User: The target is a DUF3846 domain-containing protein from Corynebacterium: MATYFILIETTGAVTIELADPIVNNQSTYDYLCASVRGNIDVVSAPHFDFWVNDEGLFTEDVNHLLTTAIRNEVGTIYQHYHGDAVVAKTDEYGSTIGLTMDEVVHLLGRLLPAMEEVHA

The starting binder is a nanobody: QVQLVESGGGLVQAGGSLRLSCAASGFTSSIVLMNWFRRAPGKEREFVAAIGWKTGRTFYTDSVQGRFTISRDHAKNTVSLQMNSLRPEDTAVYYCAALAEIDGEEYLYWGQGTRVTVSA

Predicted starting complex, target first:
Amino acid sequence: MATYFILIETTGAVTIELADPIVNNQSTYDYLCASVRGNIDVVSAPHFDFWVNDEGLFTEDVNHLLTTAIRNEVGTIYQHYHGDAVVAKTDEYGSTIGLTMDEVVHLLGRLLPAMEEVHA
Amino acid sequence: QVQLVESGGGLVQAGGSLRLSCAASGFTSSIVLMNWFRRAPGKEREFVAAIGWKTGRTFYTDSVQGRFTISRDHAKNTVSLQMNSLRPEDTAVYYCAALAEIDGEEYLYWGQGTRVTVSA
């Protein structure tokens, strides 16, 4: 079953990329580091993991779409999140895996209100 | 409750273009996101593109970015996929899907698919 990583940039750009070639043929760690342009940290939520720059609070702009995506997962948050981010999942063995097709569609649907505010 | 009918598939040579269309009926303005997915022979269904129904915000998988364009027509209740610079690896059955929100619940509806064959 094909799975996906979702890149959410501070600019509001959203990129959906097949996870399987990265997981199978590349270093997932290197992909995450390149995507956030630095060392990685993770915001773990009930359904998704949000991989971020570990110094992003100090070096990167606020990411409003990312902040919305995290709020949708955890409900109440007391901070803004910063920098470009990758949305992924973790399997039962601690390995990073991609989102299913249904999860991608539902995540995109929940982000649309925030995107209206940015792109209206 | 919701019907989606794809059309526009066919046989095309590599480098050519094709335009898919998807007509929605039975909706009462509950659609939040319209999508295209595809399934290549021997592979699983993968995300291709999506468009926010009200916002017009578009999303693409990386392999089609710059070549495919998703668009919507509110007057006709249709979503279209313009496919340019087609490659043999774009050969697949293409599916339209609609994400609808009804009374706070999300529903994903599928069309039956339209076949696209890209010859070398």
């Amino acid at each position: 079953m094909a799975t996906y990583f979702i890149l959410i940039e501070t600019t509001g750009a959203v990129t959906i990329e097949l996870a399987d070639p990265i997981v199978n043929n590349q270093s997932t760690y290197d992909y995450l580091c390149a995507s956030v342009r630095g060392n990685i940290d993770v915001v773990s939520a009930p359904h998704f993991d949000f991989w971020v720059n570990d110094e992003g609070l100090f070096t990167e702009d606020v990411n409003h779409l990312l902040t919305t995506a995290i709020r949708n997962e955890v409900g109440t948050i007391y901070q803004h999140y910063h920098g470009d981010a990758v949305v992924a999942k973790t399997d039962e063995y601690g390995s990073t895996i991609g989102l299913t097709m249904d999860e991608v569609v539902h995540l995109l649907g929940r982000l649309l209100p925030a995107m209206e505010e940015v792109h209206a | 409750q919701v019907q989606l009918v794809e059309s526009g598939g066919g046989l095309v040579q590599a480098g050519g273009s094709l335009r898919l269309s998807c007509a929605a009926s039975g909706f009462t303005s509950s659609i939040v996101l319209m999508n295209w997915f595809r399934r290549a022979p021997g592979k699983e269904r993968e995300f291709v593109a999506a468009i926010g129904w009200k916002t017009g915000r578009t999303f693409y998988t990386d392999s089609v970015q710059g070549r495919f364009t998703i668009s919507r027509d509110h007057a006709k209740n249709t979503v279209s996929l313009q496919m340019n610079s087609l490659r043999p690896e774009d050969t697949a059955v293409y599916y339209c899907a609609a994400l609808a929100e009804i009374d706070g619940e999300e529903y994903l509806y599928w069309g039956q698919g339209t076949r696209v064959t890209v010859s070398a």

How does it sit on the target?

Advisor: All structures and binding outcomes here are computed predictions, not measurements. Numbering is sequential along each chain, with no antibody scheme.

The nanobody covers a largely nonpolar helical face and the strands beside it. Its L33, N35, F37 and L99 gather around target V105, while its F37, R45 and W110 meet target M101. Framework F47 and CDR2 F59 reach from the strands to target L108, and binder T61 and D62 hydrogen-bond to the backbone of target I16.

User: Does the R57K and L108F variant show enhanced affinity over the start?

Advisor: No, predicted affinity is diminished. Binder R57 originally hydrogen-bonds to the target's G12 backbone and rests against M115, while binder L108 grazes target D102 and V105. The variant cannot be placed reliably, and neither mutation can be blamed alone. The start remains the current lead.

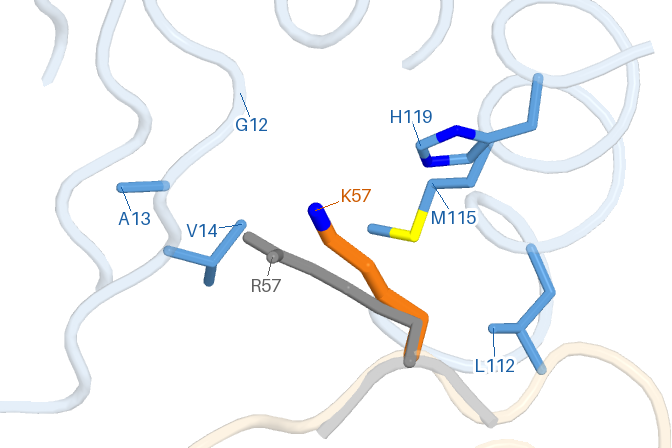
R57K is shown near target G12 and M115, with the old side chain gray, the new one orange and target residues blue. In every panel, a dashed line is a polar contact in that particular model; some don't hold up in repeat predictions, and the text doesn't count them.

User: Does T55Y with F59V gain or lose affinity?

Advisor: Neither; predicted affinity is conserved, and the pair is not kept. Binder Y55 retains contact with target E116, and CDR2 gains backbone hydrogen bonds to that residue. Binder V59 keeps target V14 and L108 but trades L112 and M115 for I16. Gains and losses may cancel.

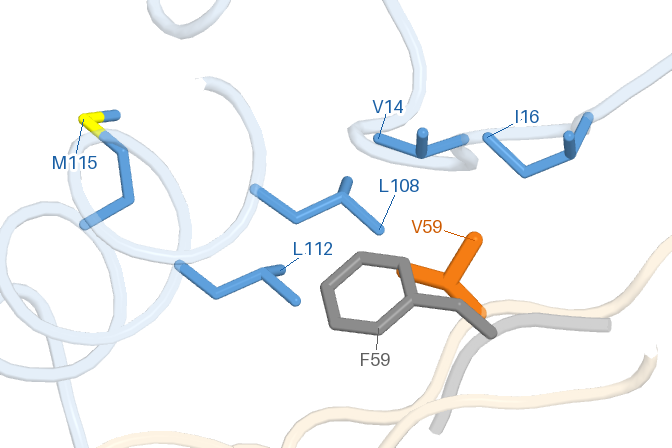
F59V is shown among target V14, I16, L108, L112 and M115.

User: What does F59Y do to the strength of the complex?

Advisor: It is predicted to weaken it. Binder F59 lies against target V14, L108, L112 and M115. The variant's position is uncertain, but an added hydroxyl plausibly suits this greasy patch poorly.

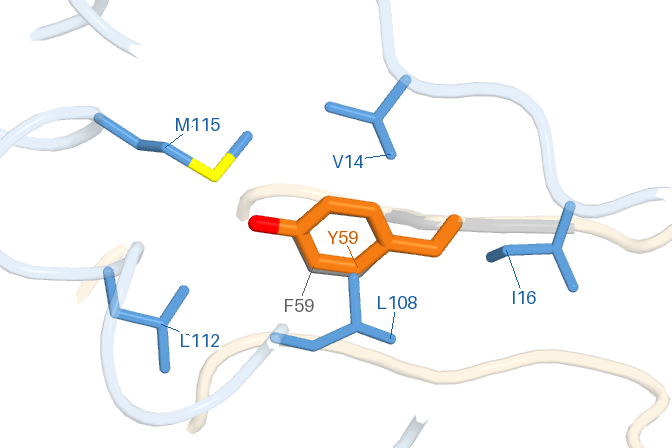
F59Y is overlaid on the earlier pose, beside target V14, L108, L112 and M115.

User: True or false: with N35L and E106W, the nanobody no longer binds as well as the current lead.

Advisor: True, it is predicted to bind less well. Binder N35 touches target V105, and binder E106 hydrogen-bonds to target H106. Tryptophan may forfeit that bond, but no dependable arrangement emerges to show it.

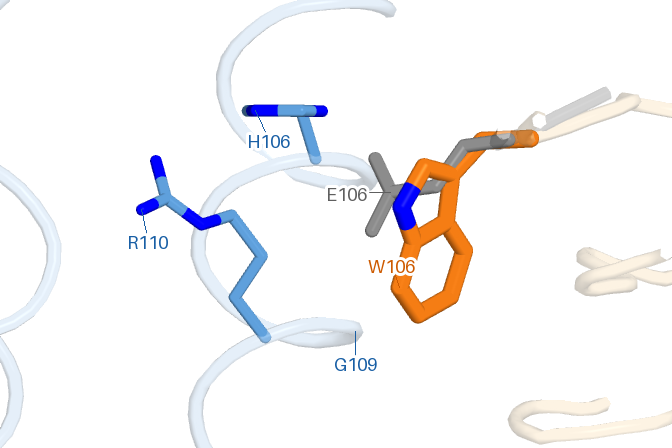
Binder E106W appears with target H106, G109 and R110.

User: In which direction do N35Y and T55R shift affinity?

Advisor: Downward; predicted affinity drops. Binder N35 and T55, against target V105 and E116 respectively, both become much bulkier. Arginine could in principle pair with the glutamate, but the new contacts are unresolved.

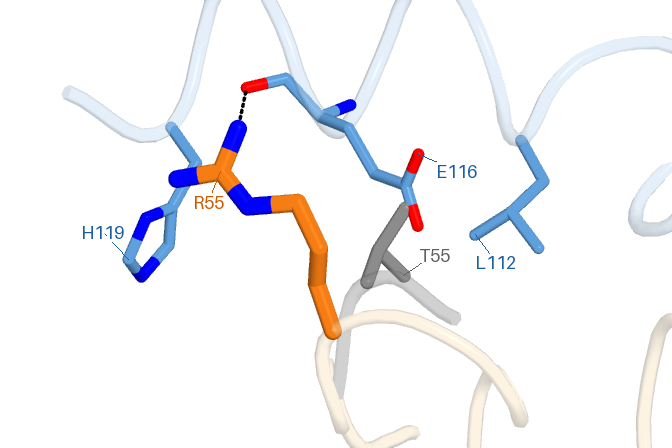
T55R is shown near target L112, E116 and H119.

User: Do N35R and A50G weaken or strengthen the grip?

Advisor: They greatly weaken the predicted grip, leaving no trustworthy placement. Arginine would bring a charge beside nonpolar target V105, and glycine removes the methyl group that brushes target L108. Either could contribute.

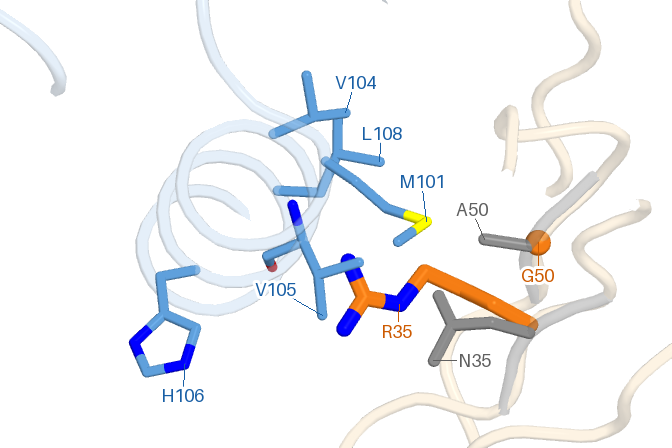
N35R and A50G are overlaid on the earlier pose, near target V105 and L108.

User: Does N35D with L108Y enhance affinity over the current lead?

Advisor: No, predicted affinity is sharply diminished, and the geometry is unclear. Both binder positions adjoin target V105, where burying an aspartate could be costly, though this step does not separate it from the tyrosine.

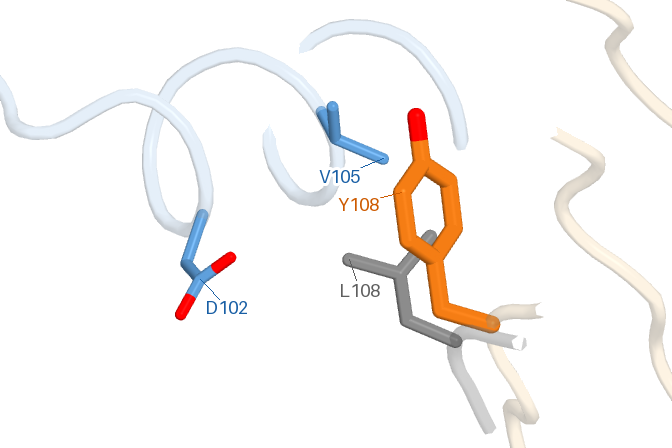
Binder L108Y appears beside target D102 and V105.

User: Does the V32I and T55L variant gain or lose affinity?

Advisor: It gains predicted affinity and becomes the current lead. Binder I32 skims target G109 as well as the L112 that valine reaches, and binder L55 leans on target E116 as threonine does. Meanwhile binder L33 loses target L112, and binder T61 loses its bond to target I16. Extra nonpolar surface may help, but the contacts do not clearly explain the gain or credit either mutation.

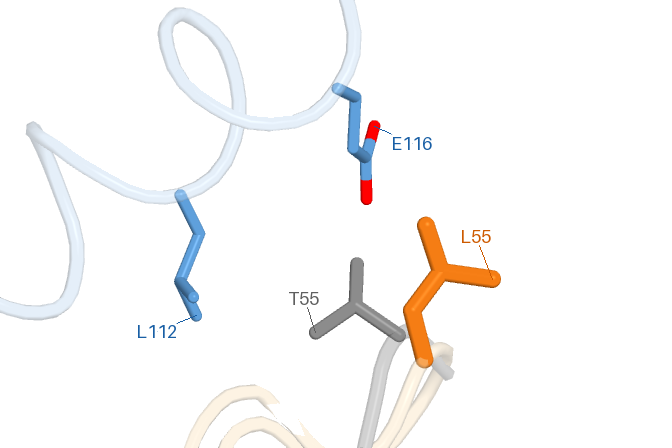
T55L is shown with target L112 and E116.

User: What does L99E do to the strength of the complex?

Advisor: It weakens it severely in the prediction. Binder L99, in CDR3, sits against target V105 and H106. The variant has no reliable placement, probably because a carboxylate is a poor substitute for leucine against valine.

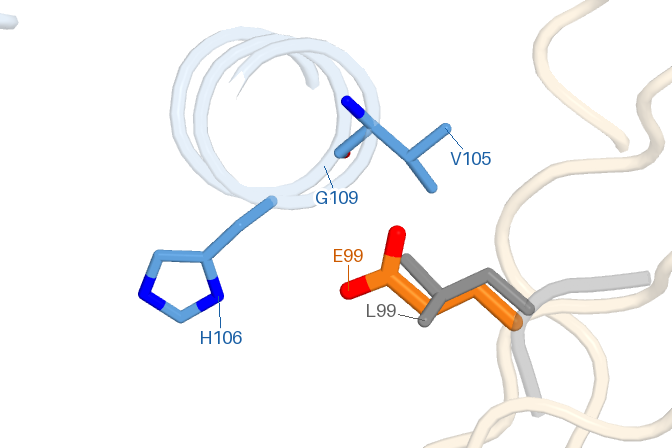
L99E appears near target V105, H106 and G109.

User: True or false: with R57Y, the nanobody no longer binds as well as the current lead.

Advisor: False; it is predicted to bind far better, and the mutation is carried forward. Binder Y57 gives up arginine's bond to the target G12 backbone, keeps M115 and adds H119. Binder L33 also regains target L112. A broad aromatic ring seems to fit this stretch of helix better than a flexible, charged chain.

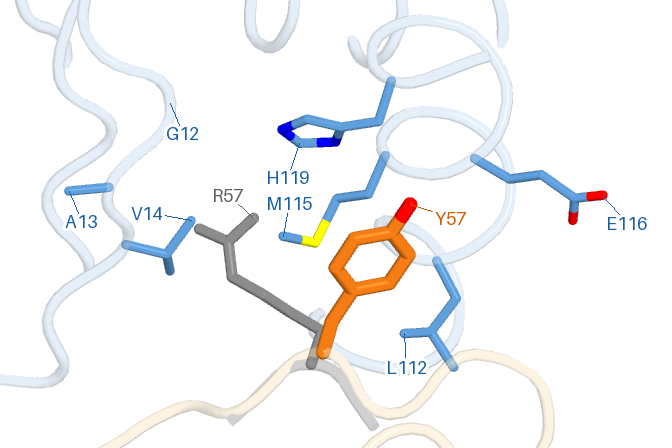
R57Y is shown with target G12, M115 and H119.

User: Which way do F59N and L99G shift affinity?

Advisor: Steeply downward, by prediction. The new contacts cannot be established, but the pair probably strips nonpolar cover from two places: target V14, L108, L112 and M115 under binder F59, and target V105 and H106 under binder L99.

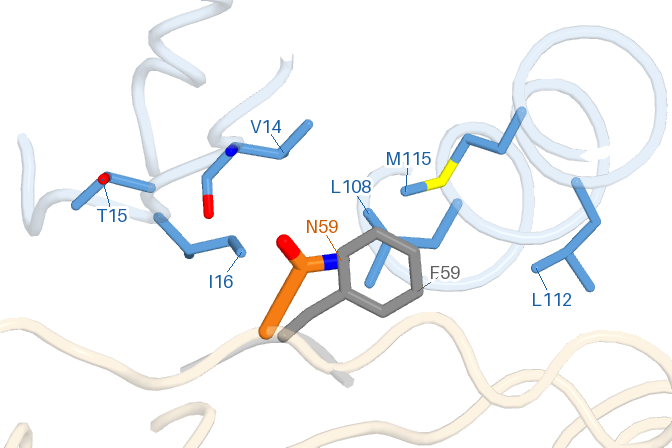
F59N is overlaid on the earlier pose, among target V14, L108, L112 and M115.

User: Do A50K and F59M weaken or strengthen the grip?

Advisor: They are expected to weaken it greatly, and no clear binding mode remains. Lysine puts a long, charged chain where binder A50 just reaches target L108, while methionine removes the ring from the neighbouring patch. Their separate effects are unknown.

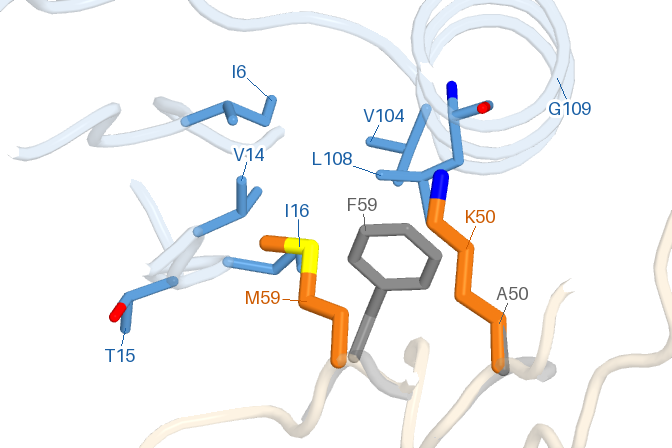
F59M and A50K are overlaid on the earlier pose, near target V14, I16 and L108.

User: Does K54S enhance affinity over the current lead?

Advisor: No, predicted affinity is comparable, so K54 stays. Serine loses the salt bridge to target E116 and makes no lasting contact, while binder Y57 takes over from L33 against target L112. The bridge apparently adds little, as is common for charge pairs exposed to water.

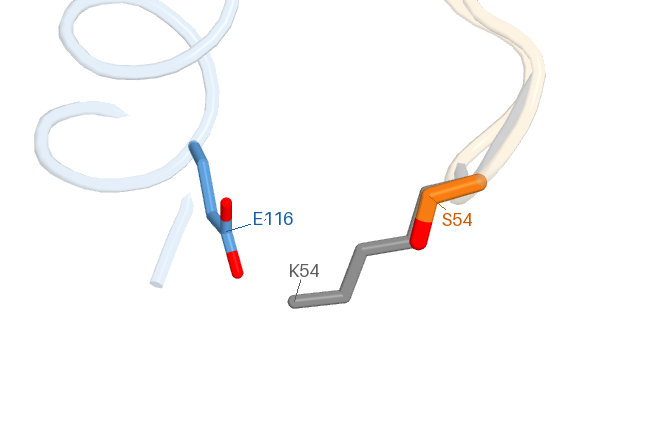
K54S is shown with target E116.

User: Does the L33V variant gain or lose affinity?

Advisor: It loses predicted affinity. Binder L33 nestles against target V105, L108 and L112, whereas valine only brushes them and G109. The shorter side chain seems to lack the reach, even though binder Y57 picks up target L112.

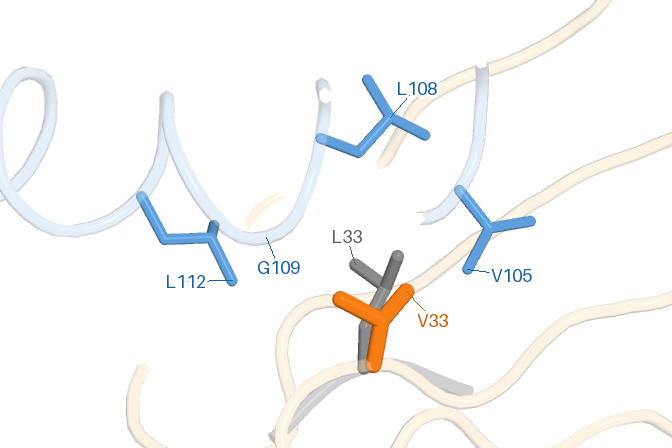
L33V appears among target V105, L108, G109 and L112.

User: What does N35Y alone do to the strength of the complex?

Advisor: It weakens the modelled complex. Binder Y35 keeps contact with target V105 and adds a hydrogen bond to its backbone, while binder L108 and Y57 gain target V105 and L112 respectively. However, binder L33 loses target V105, binder F59 loses target L112, and the K54 salt bridge breaks. The ring may be displacing its neighbours.

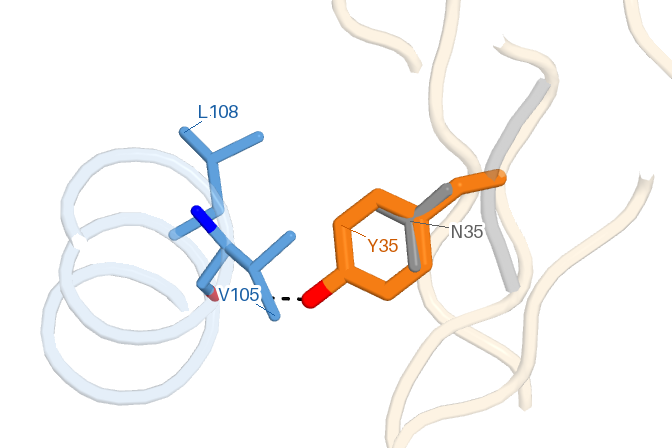
N35Y is shown beside target V105 and L108.

User: True or false: with L55N and Y57D, the nanobody no longer binds as well as the current lead.

Advisor: True, it is predicted to bind far less well. Binder N55 still meets target E116, and binder D57 keeps target M115 but loses H119. Elsewhere, binder F47 loses target V104, the K54 bridge goes, and binder E106 swaps its bond with target H106 for a salt bridge to R110. Replacing the ring with an acid near target E116 may hurt, though this step does not isolate that mutation.

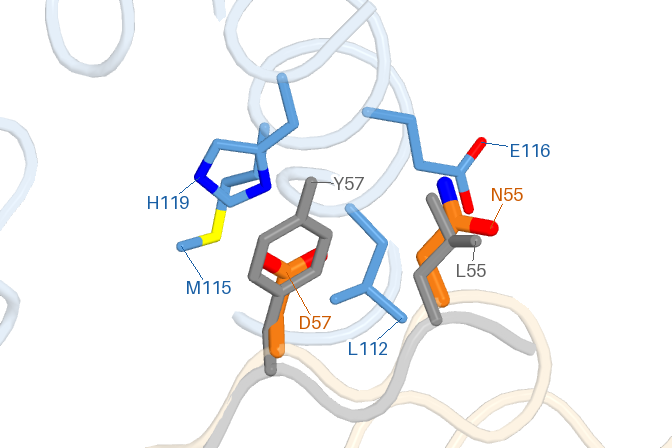
Y57D and L55N appear with target M115, E116 and H119.

User: In which direction does F59Y shift the affinity of the current lead?

Advisor: Downward; predicted affinity drops sharply. Binder Y59 keeps target V14 and L108 but loses L112 and M115, and binder L33 also loses target L112. As in the earlier step, this suggests that the patch accommodates a hydroxyl poorly.

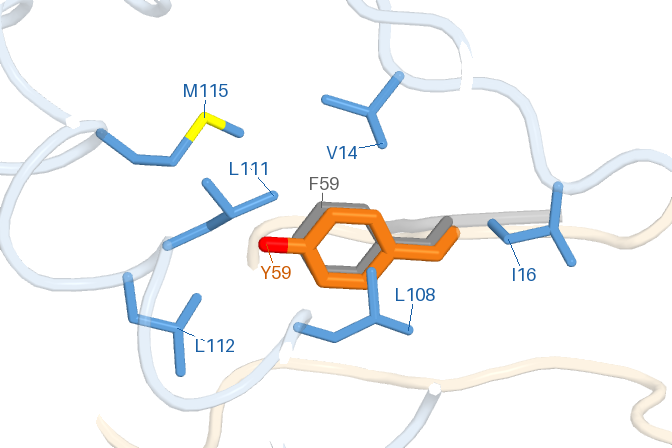
F59Y is shown among target V14, L108, L112 and M115.

User: Which design is best overall?

Advisor: The one carrying V32I, T55L and R57Y, which is predicted to bind far better than the start: QVQLVESGGGLVQAGGSLRLSCAASGFTSSIILMNWFRRAPGKEREFVAAIGWKLGYTFYTDSVQGRFTISRDHAKNTVSLQMNSLRPEDTAVYYCAALAEIDGEEYLYWGQGTRVTVSA

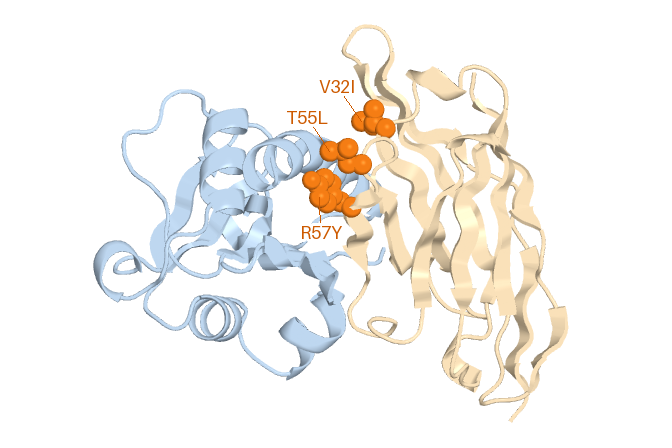
The final complex shows the target in pale blue and the binder in pale orange, with V32I, T55L and R57Y as orange spheres.

User: What does this target want from a binder?

Advisor: The predictions favor nonpolar cover along its helical face. The clearest gain is tyrosine at binder position 57, against target M115 and H119. They also favor phenylalanine at binder 59, between strand and helix, and leucines at 33 and 99, around target V105. Binder I32 and L55 help as a pair, while K54 appears dispensable. The binder's framework contacts with target Y4, I16 and M101 persist, though no step tests them.

They disfavor polar groups at binder 59, an acid at 99 and a shorter side chain at 33. Binder N35 is best left alone, since every variant replacing it fares worse, although only tyrosine is tried singly. An added hydrogen bond or salt bridge does not appear to repay the loss of close nonpolar contact.